The starting design is a 118-residue nanobody set against Ferredoxin 1 from Pseudomonas putida, touching it with both CDR loops and framework.

Target: TFVVTDNCIKCKYTDCVEVCPVDCFYEGPNFLVIHPDECIDCALCEPECPAQAIFSEDEVPSGMENFIELNAELAEIWPNITERKDALPDAEEWDGKPGKIADLER

Starting nanobody: EVQLVESGGGLVQPGGSLTLSCAASGFTVSTYIMAWYRQAPGKKRELVAAIFTDGRTKYMDSVKGRFTISRDNAKNSVYLQMNSLRAEDTAVYYCARIGRYRKDPISWGQGTLVTVSS

Predicted structure:
């Protein structure tokens, strides 16, 4: 599976949603997650993320391994997103800032 | 029955070019996202290029400007034009049909070996 990690928080560009052939992304107020059981491992979304926040499960950066379980948990709670939307208003200001999990909104 | 048959691999010098072909049967290529992946020895299979049903194309960064994916619907075939080849492009290249619904696995061809060596 693929995992959405920290840099997506407060950015939520959604470019990845457009290329997902199986619509396995789920959206919260300021973050996206991938449902691990629905993902078919095609890797189409990884290069499309402007925030470079999407990784294969086995390539998740050190210190971000908690996002693996977080994606699985939130994908069961949050609504499915199937079409690209505008990024959050301040995405470019937040893009690249570390430790944004403290800002995650449910 | 779905079949994907790759051809066109071989030995080429750095800076050279190759065209890979993928002949598909059992489905219509224009109705699926089609892609090329590659796998170097000891490494995991990675996406190289994809062509979407509407004709949009996407590439991994390391091949942008050098590789071109295309589709010929009349021949039900997909191609990968590889230019300016480098040693790091050495891999088995696989044609793939990407699934259209959840838990629909990718269909793979047998692979064709590309070796870039002086």
């Amino acid at each position: 599976t693929f995992v959405v990690t920290d840099n997506c928080i407060k950015c939520k560009y959604t470019d990845c949603v457009e290329v997902c052939p199986v619509d396995c992304f789920y959206e919260g107020p300021n973050f996206l997650v991938i449902h691990p059981d629905e993902c078919i491992d095609c890797a189409l979304c990884e290069p499309e993320c402007p925030a470079q926040a999407i990784f294969s499960e086995d390539e998740v950066p050190s210190g971000m391994e908690n996002f693996i379980e977080l994606n699985a948990e939130l994908a069961e709670i949050w609504p499915n997103i199937t079409e690209r939307k505008d990024a959050l208003p301040d995405a470019e200001e937040w893009d690249g800032k570390p430790g944004k999990i403290a800002d995650l909104e449910r | 029955e779905v079949q994907l048959v790759e051809s066109g691999g071989g030995l080429v010098q750095p800076g050279g070019s190759l065209t890979l072909s993928c002949a598909a049967s059992g489905f219509t290529v224009s109705t699926y996202i089609m892609a090329w992946y590659r796998q170097a020895p000891g490494k995991k299979r990675e996406l190289v290029a994809a062509i979407f049903t509407d004709g949009r194309t996407k590439y991994m960064d390391s091949v942008k400007g050098r590789f071109t994916i295309s589709r010929d619907n009349a021949k039900n075939s997909v191609y990968l034009q590889m230019n300016s080849l480098r040693a790091e492009d050495t891999a088995v290249y696989y044609c793939a049909r990407i699934g259209r619904y959840r838990k629909d696995p990718i269909s793979w061809g047998q692979g064709t070996l590309v070796t870039v060596s002086s």

Numbering is sequential along each chain, with no antibody scheme. Binder I33, Y37, L47, F52, I98 and I106 cover a hydrophobic patch formed by target V19, P21, C42, A43 and L44. Around it, binder K44, R56, K58 and R102 form salt bridges with target D58, E18, E48 and E38, respectively. All structures and outcomes here are computed predictions, untested by experiment. Each mutant builds on the current lead, initially this design.

## Mutant 1

Q: In CDR1, I33 rests against target L44. What does I33M do?

A: It is expected to reduce affinity. No reliable pose emerges, but the patch may prefer branched isoleucine to flexible methionine.

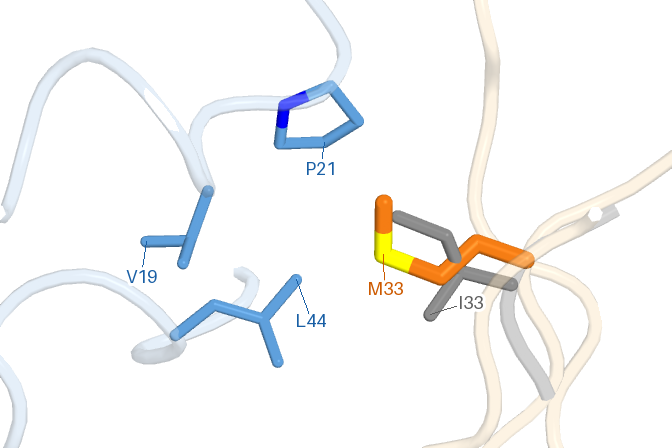
I33M, with the old side chain gray, the new one orange, and target V19, P21 and L44 blue. The close-ups each come from a single predicted structure, whose polar contacts are dashed; the discussion ignores those that don't recur across predictions.

## Mutant 2

Q: In CDR3, D104 grazes target I40 and I106 lies against target C42. How do D104K and I106V fare?

A: Reduced affinity is expected. The binder's placement is uncertain, and neither the charge reversal nor the shorter side chain can be singled out.

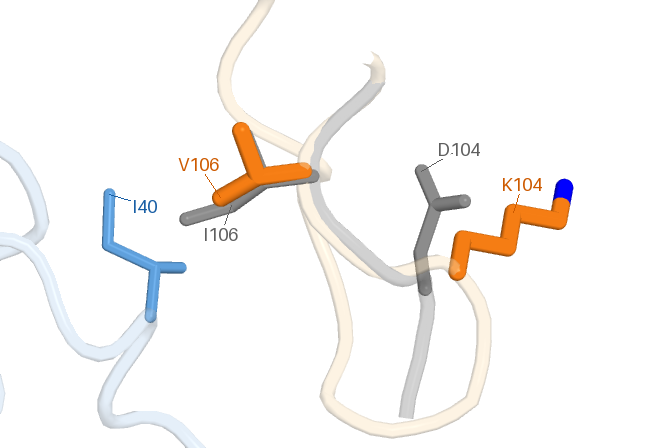
D104K and I106V with target I40, the old binder overlaid on the new pose.

## Mutant 3

Q: Besides its salt bridge, CDR3's R102 hydrogen-bonds to target Y26, N80 and the backbone of V22 and D23. What follows from R102H?

A: Affinity is expected to stay similar, so the current lead stands. Without a dependable pose, contacts cannot explain this tolerance.

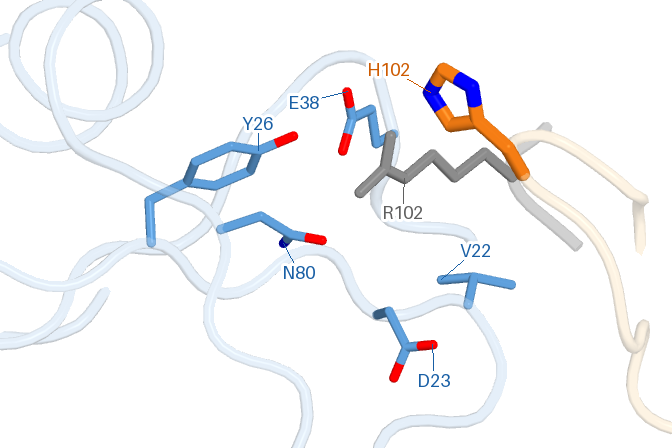
R102H with target V22, D23, Y26, E38 and N80.

## Mutant 4

Q: In CDR2, F52 meets target V19 and L44, and K58 pairs with target E48. CDR3's Y101 brushes target V22 and I40. What about F52Y, K58L and Y101T?

A: Together they are expected to enhance affinity, and all are carried forward. Y52 keeps target V19, L58 spreads over target L44, P47 and E48, and T101 stays peripheral. Binder M60 gains target P47, while R102 loses target N80. Added nonpolar contact or less bulk at 101 could be responsible.

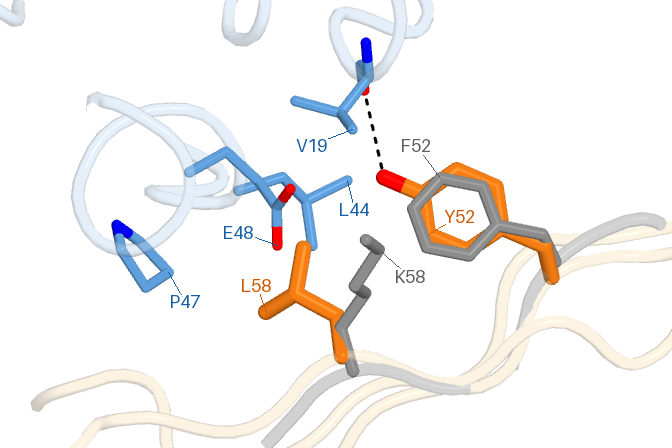
K58L and F52Y with target V19, L44, P47 and E48.

## Mutant 5

Q: R56 pairs with target E18, L58 covers target L44, P47 and E48, and T101 skims target V22 and I40. What do R56N, L58Y and T101W bring?

A: They are expected to reduce affinity sharply, and the pose is unresolved. Removing a charge or crowding in two aromatic rings might be the cause.

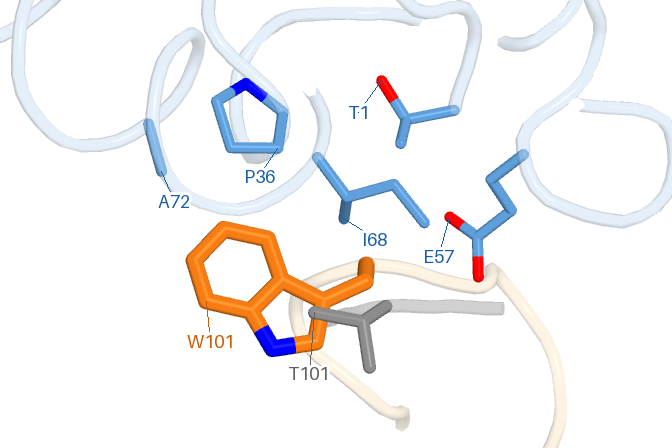
T101W with target T1, P36, E57, I68 and A72, the old binder overlaid on the new pose.

## Mutant 6

Q: CDR2's A50 just reaches target L44, as T101 does target V22 and I40. What happens with A50M and T101M?

A: A large reduction in affinity is expected. No trustworthy pose results, and either methionine may need more room than is available.

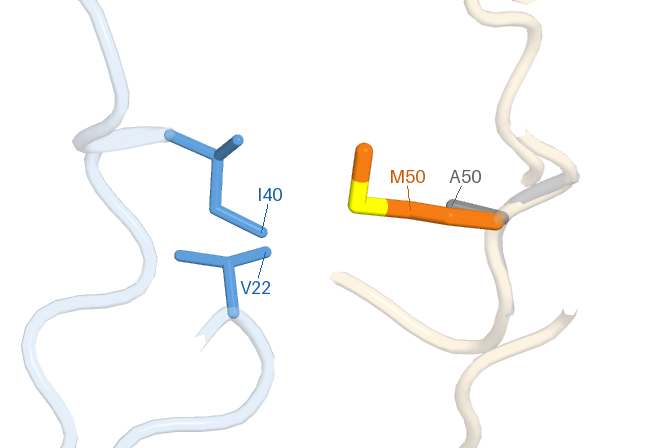
A50M with target V22 and I40, the old binder overlaid on the new pose.

## Mutant 7

Q: CDR2's Y59 grazes target P47, CDR3's G99 skims target P21, V22 and I40, and R102 engages target V22, D23 and E38. How about Y59M, G99L and R102L?

A: This trio is expected to reduce affinity greatly. Placement is uncertain, though adding a side chain at 99 could distort the loop.

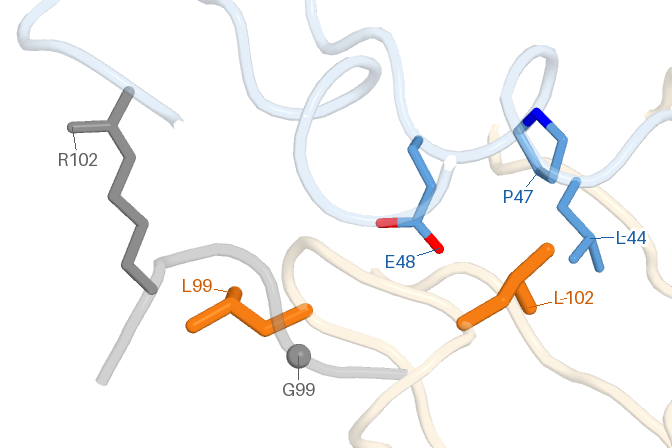
R102L and G99L with target L44, P47 and E48, the old binder overlaid on the new pose.

## Mutant 8

Q: L58 lies across target L44, P47 and E48. What does the polar substitution L58N do?

A: Little change in affinity is expected, and leucine stays. N58 hydrogen-bonds to target E48, perhaps offsetting lost contacts, including binder K44's salt bridge.

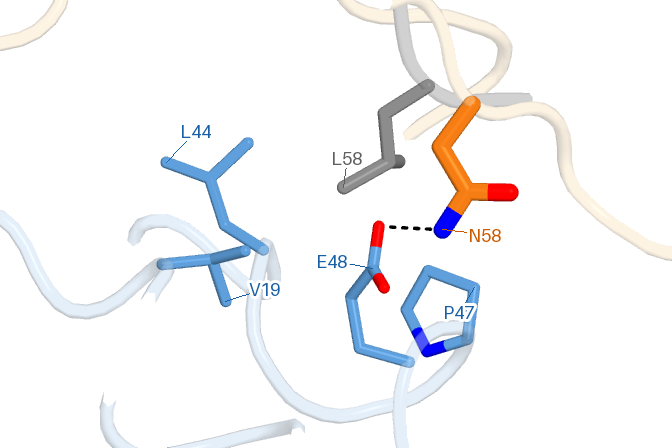
L58N with target V19, L44, P47 and E48.

## Mutant 9

Q: L58 covers that same patch, CDR3's I98 meets target P21, C42 and L44, and R102 engages target V22, D23 and E38. What comes of L58K, I98V and R102I?

A: Affinity is expected to hold level, and none is kept. V98 loses target C42, and I102 only leans on target E38. K58's restored salt bridge to target E48 may compensate.

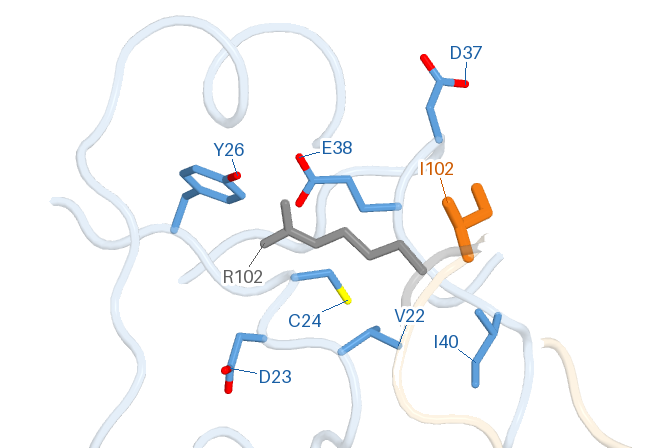
R102I with target V22, D23, E38 and their neighbours.

## Mutant 10

Q: CDR3's R100 brushes target P21 and V22, while R102 bonds to target V22, D23 and E38. What do R100T and R102K do?

A: The pair is expected to enhance affinity and joins the current lead. T100 remains marginal, and K102 only grazes target D37 and I40, so contacts do not explain the gain.

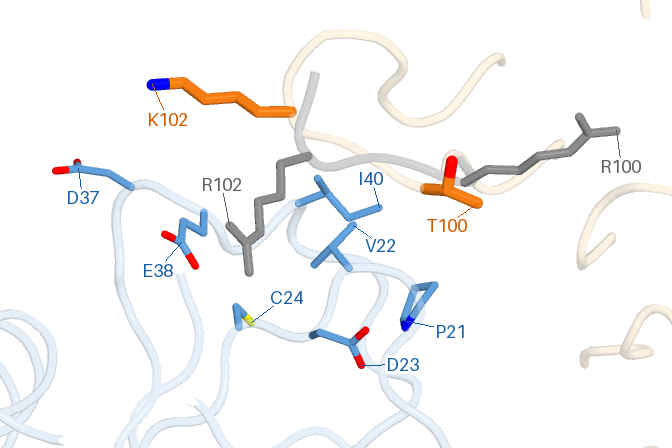
R100T and R102K with target P21, V22, D37, E38, I40 and their neighbours.

## Mutant 11

Q: Y52 now both touches target V19 and hydrogen-bonds to its backbone, while T100 skims target P21 and V22. What about Y52W and T100F?

A: Expected affinity hardly moves, and neither is adopted. W52 trades the hydrogen bond for contact with target L44, possibly an even exchange, while F100 stays marginal.

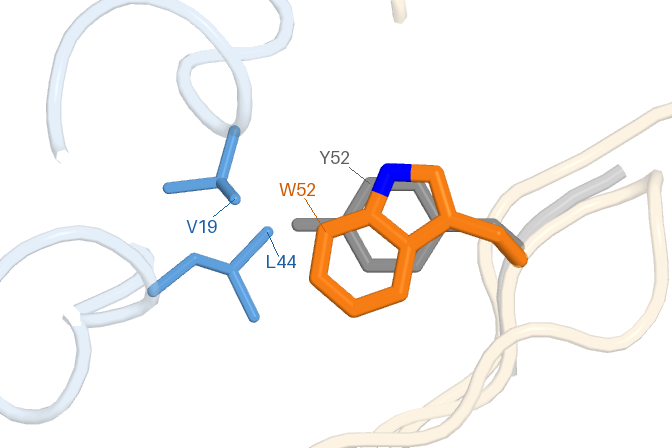
Y52W with target V19 and L44.

## Mutant 12

Q: Y52 holds target V19, L58 covers target L44, P47 and E48, and G99 skims target P21, V22 and I40. How do Y52T, L58V and G99W fare?

A: They are expected to reduce affinity. W99 gains packing and a backbone hydrogen bond at target P21, but T52 disengages and V58 keeps only target E48. Thinner hydrophobic coverage may outweigh the gain.

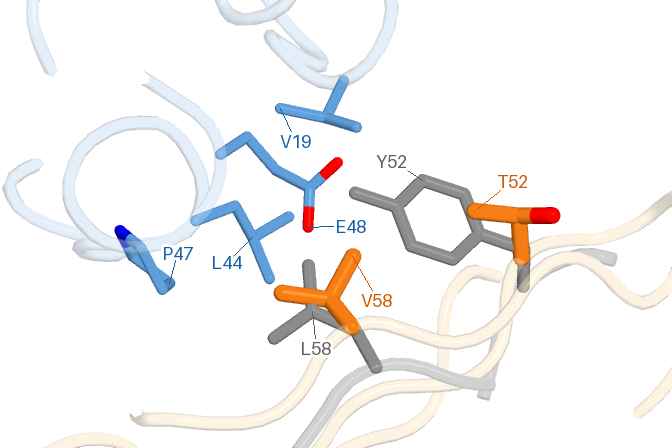
L58V and Y52T with target V19, L44, P47 and E48.

## Mutant 13

Q: CDR3's P105 has no lasting contact with the target. What does P105G do?

A: It is expected to enhance affinity and is carried forward. G105 merely brushes target I40, so the benefit may come from freeing the backbone of proline's ring.

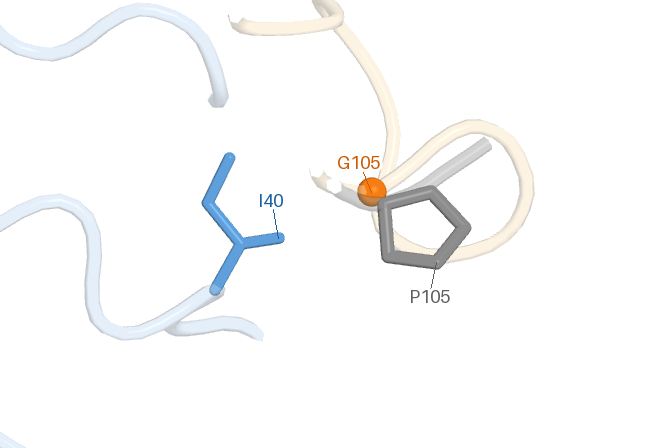
P105G with target I40.

## Mutant 14

Q: CDR3's K103 also lacks a stable target partner. What follows from the charge reversal K103E?

A: Affinity is expected to be much the same, and lysine stays. E103 finds no partner either, which probably explains the indifference.

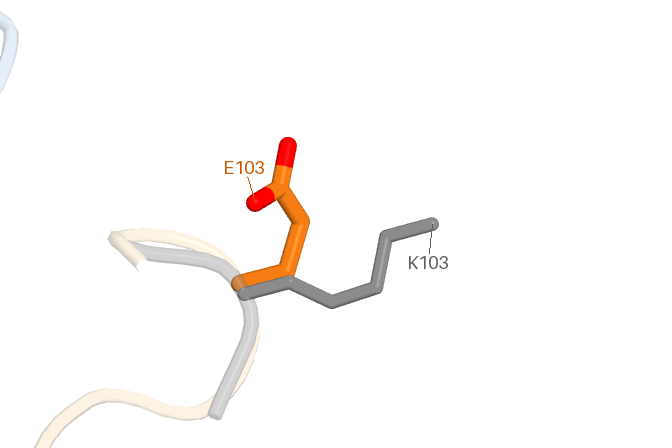
K103E, with no target residue close enough to draw.

## Mutant 15

Q: CDR1's T31 makes no sustained target contact. What does T31D bring?

A: No appreciable shift in affinity is expected, so threonine remains. D31 is likewise unengaged, its charge presumably too distant to matter.

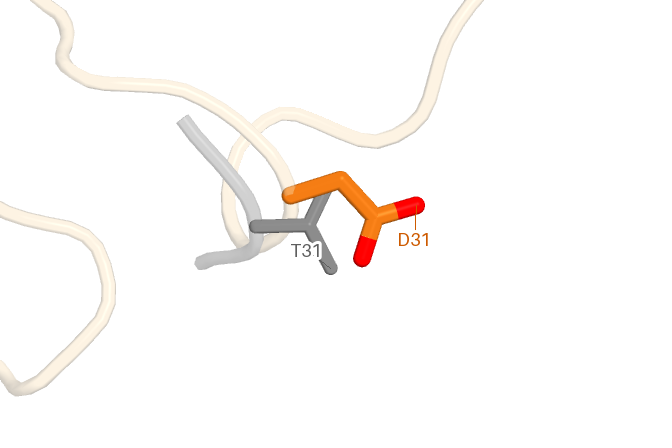
T31D, with no target residue near enough to show.

## Mutant 16

Q: G99 and T101 both graze target V22 and I40, and G99 also target P21. What happens with G99W and T101R?

A: A steep reduction in affinity is expected, with no reliable pose. Bulk in this stretch may keep CDR3 from settling against the target.

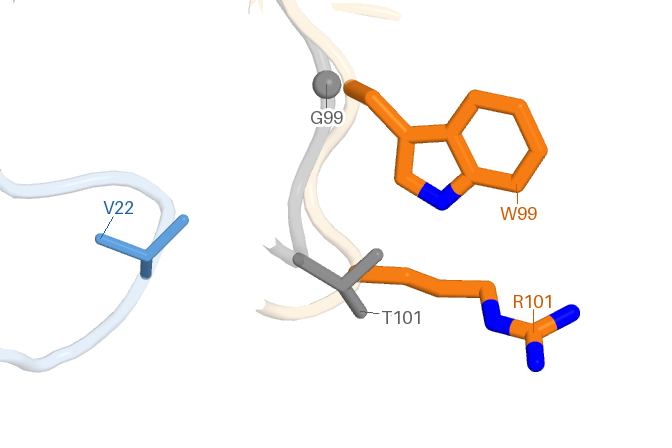
G99W and T101R with target V22.

## Mutant 17

Q: In the current lead, Y52 meets target V19, and L58 target P47 and E48. What do the reversions Y52F and L58K do?

A: They are expected to leave affinity about unchanged and are not kept. F52 retains target V19, and K58 pairs with target E48. This hints that Y101T mattered most in mutant 4.

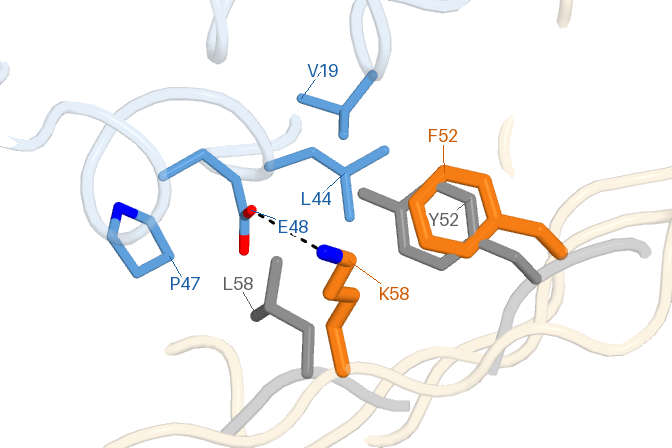
L58K and Y52F with target V19, L44, P47 and E48.

## Mutant 18

Q: T101 lightly contacts target V22 and I40. How does T101F fare alone?

A: It is expected to reduce affinity. F101 only grazes target V22, while binder Y37 loses packing against target C42 and binder K102 loses a hydrogen bond to target C39. The ring may be shifting the interface.

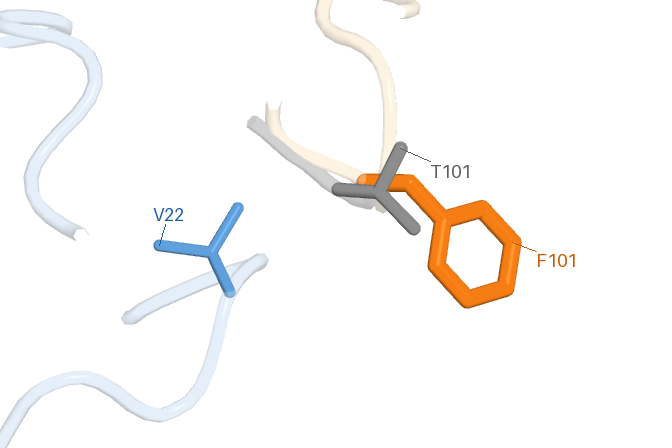
T101F with target V22.

## Mutant 19

Q: R56 now just reaches target V19, L58 meets target P47 and E48, and I106 rests on target C42. What about R56I, L58R and I106M?

A: Comparable affinity is expected, and the current lead stands. I56 disengages, R58 pairs with target E48, and M106 adds target I40, perhaps balancing lost packing at target P47.

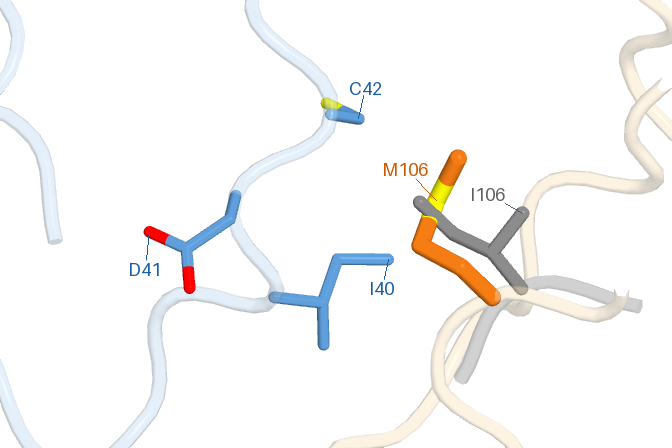
I106M with target I40, D41 and C42.

## What the target favors

The best design is mutant 13, carrying F52Y, K58L, R100T, Y101T, R102K and P105G. This set is expected to enhance affinity greatly over the start, though the modelled interface is only moderately confident.

Final nanobody: EVQLVESGGGLVQPGGSLTLSCAASGFTVSTYIMAWYRQAPGKKRELVAAIYTDGRTLYMDSVKGRFTISRDNAKNSVYLQMNSLRAEDTAVYYCARIGTTKKDGISWGQGTLVTVSS

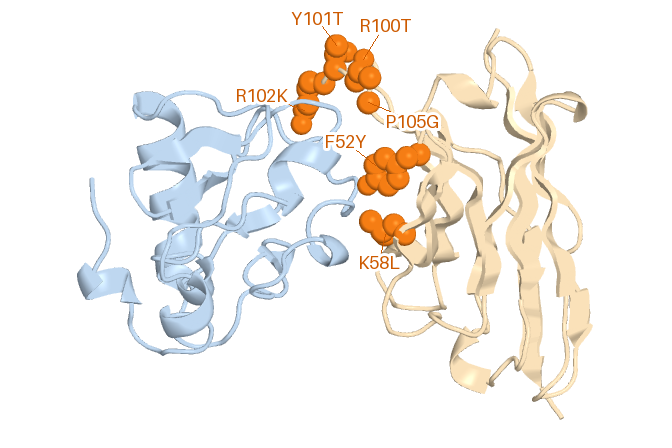
The final complex, with the target pale blue, the binder pale orange and the changed side chains as orange spheres.

The predictions favor keeping binder I33, L47, I98 and I106 as a hydrophobic cover over target P21, C42, A43 and L44. Framework Y37 hydrogen-bonds to target C42 and framework K44 pairs with target D58, though neither is varied here. In CDR2, they favor an aromatic residue at 52 against target V19, while 58 accepts leucine or a polar partner for target E48.

In CDR3, the predictions favor small residues: glycine at 105, threonine at 101 and, less certainly, glycine at 99. Position 102 does not appear to need arginine, despite its extensive contacts. They disfavor methionine at 33 and bulk at 101. On the evidence of combined substitutions only, they also caution against enlarging 50 or 99 and against shrinking 52 and 58 together.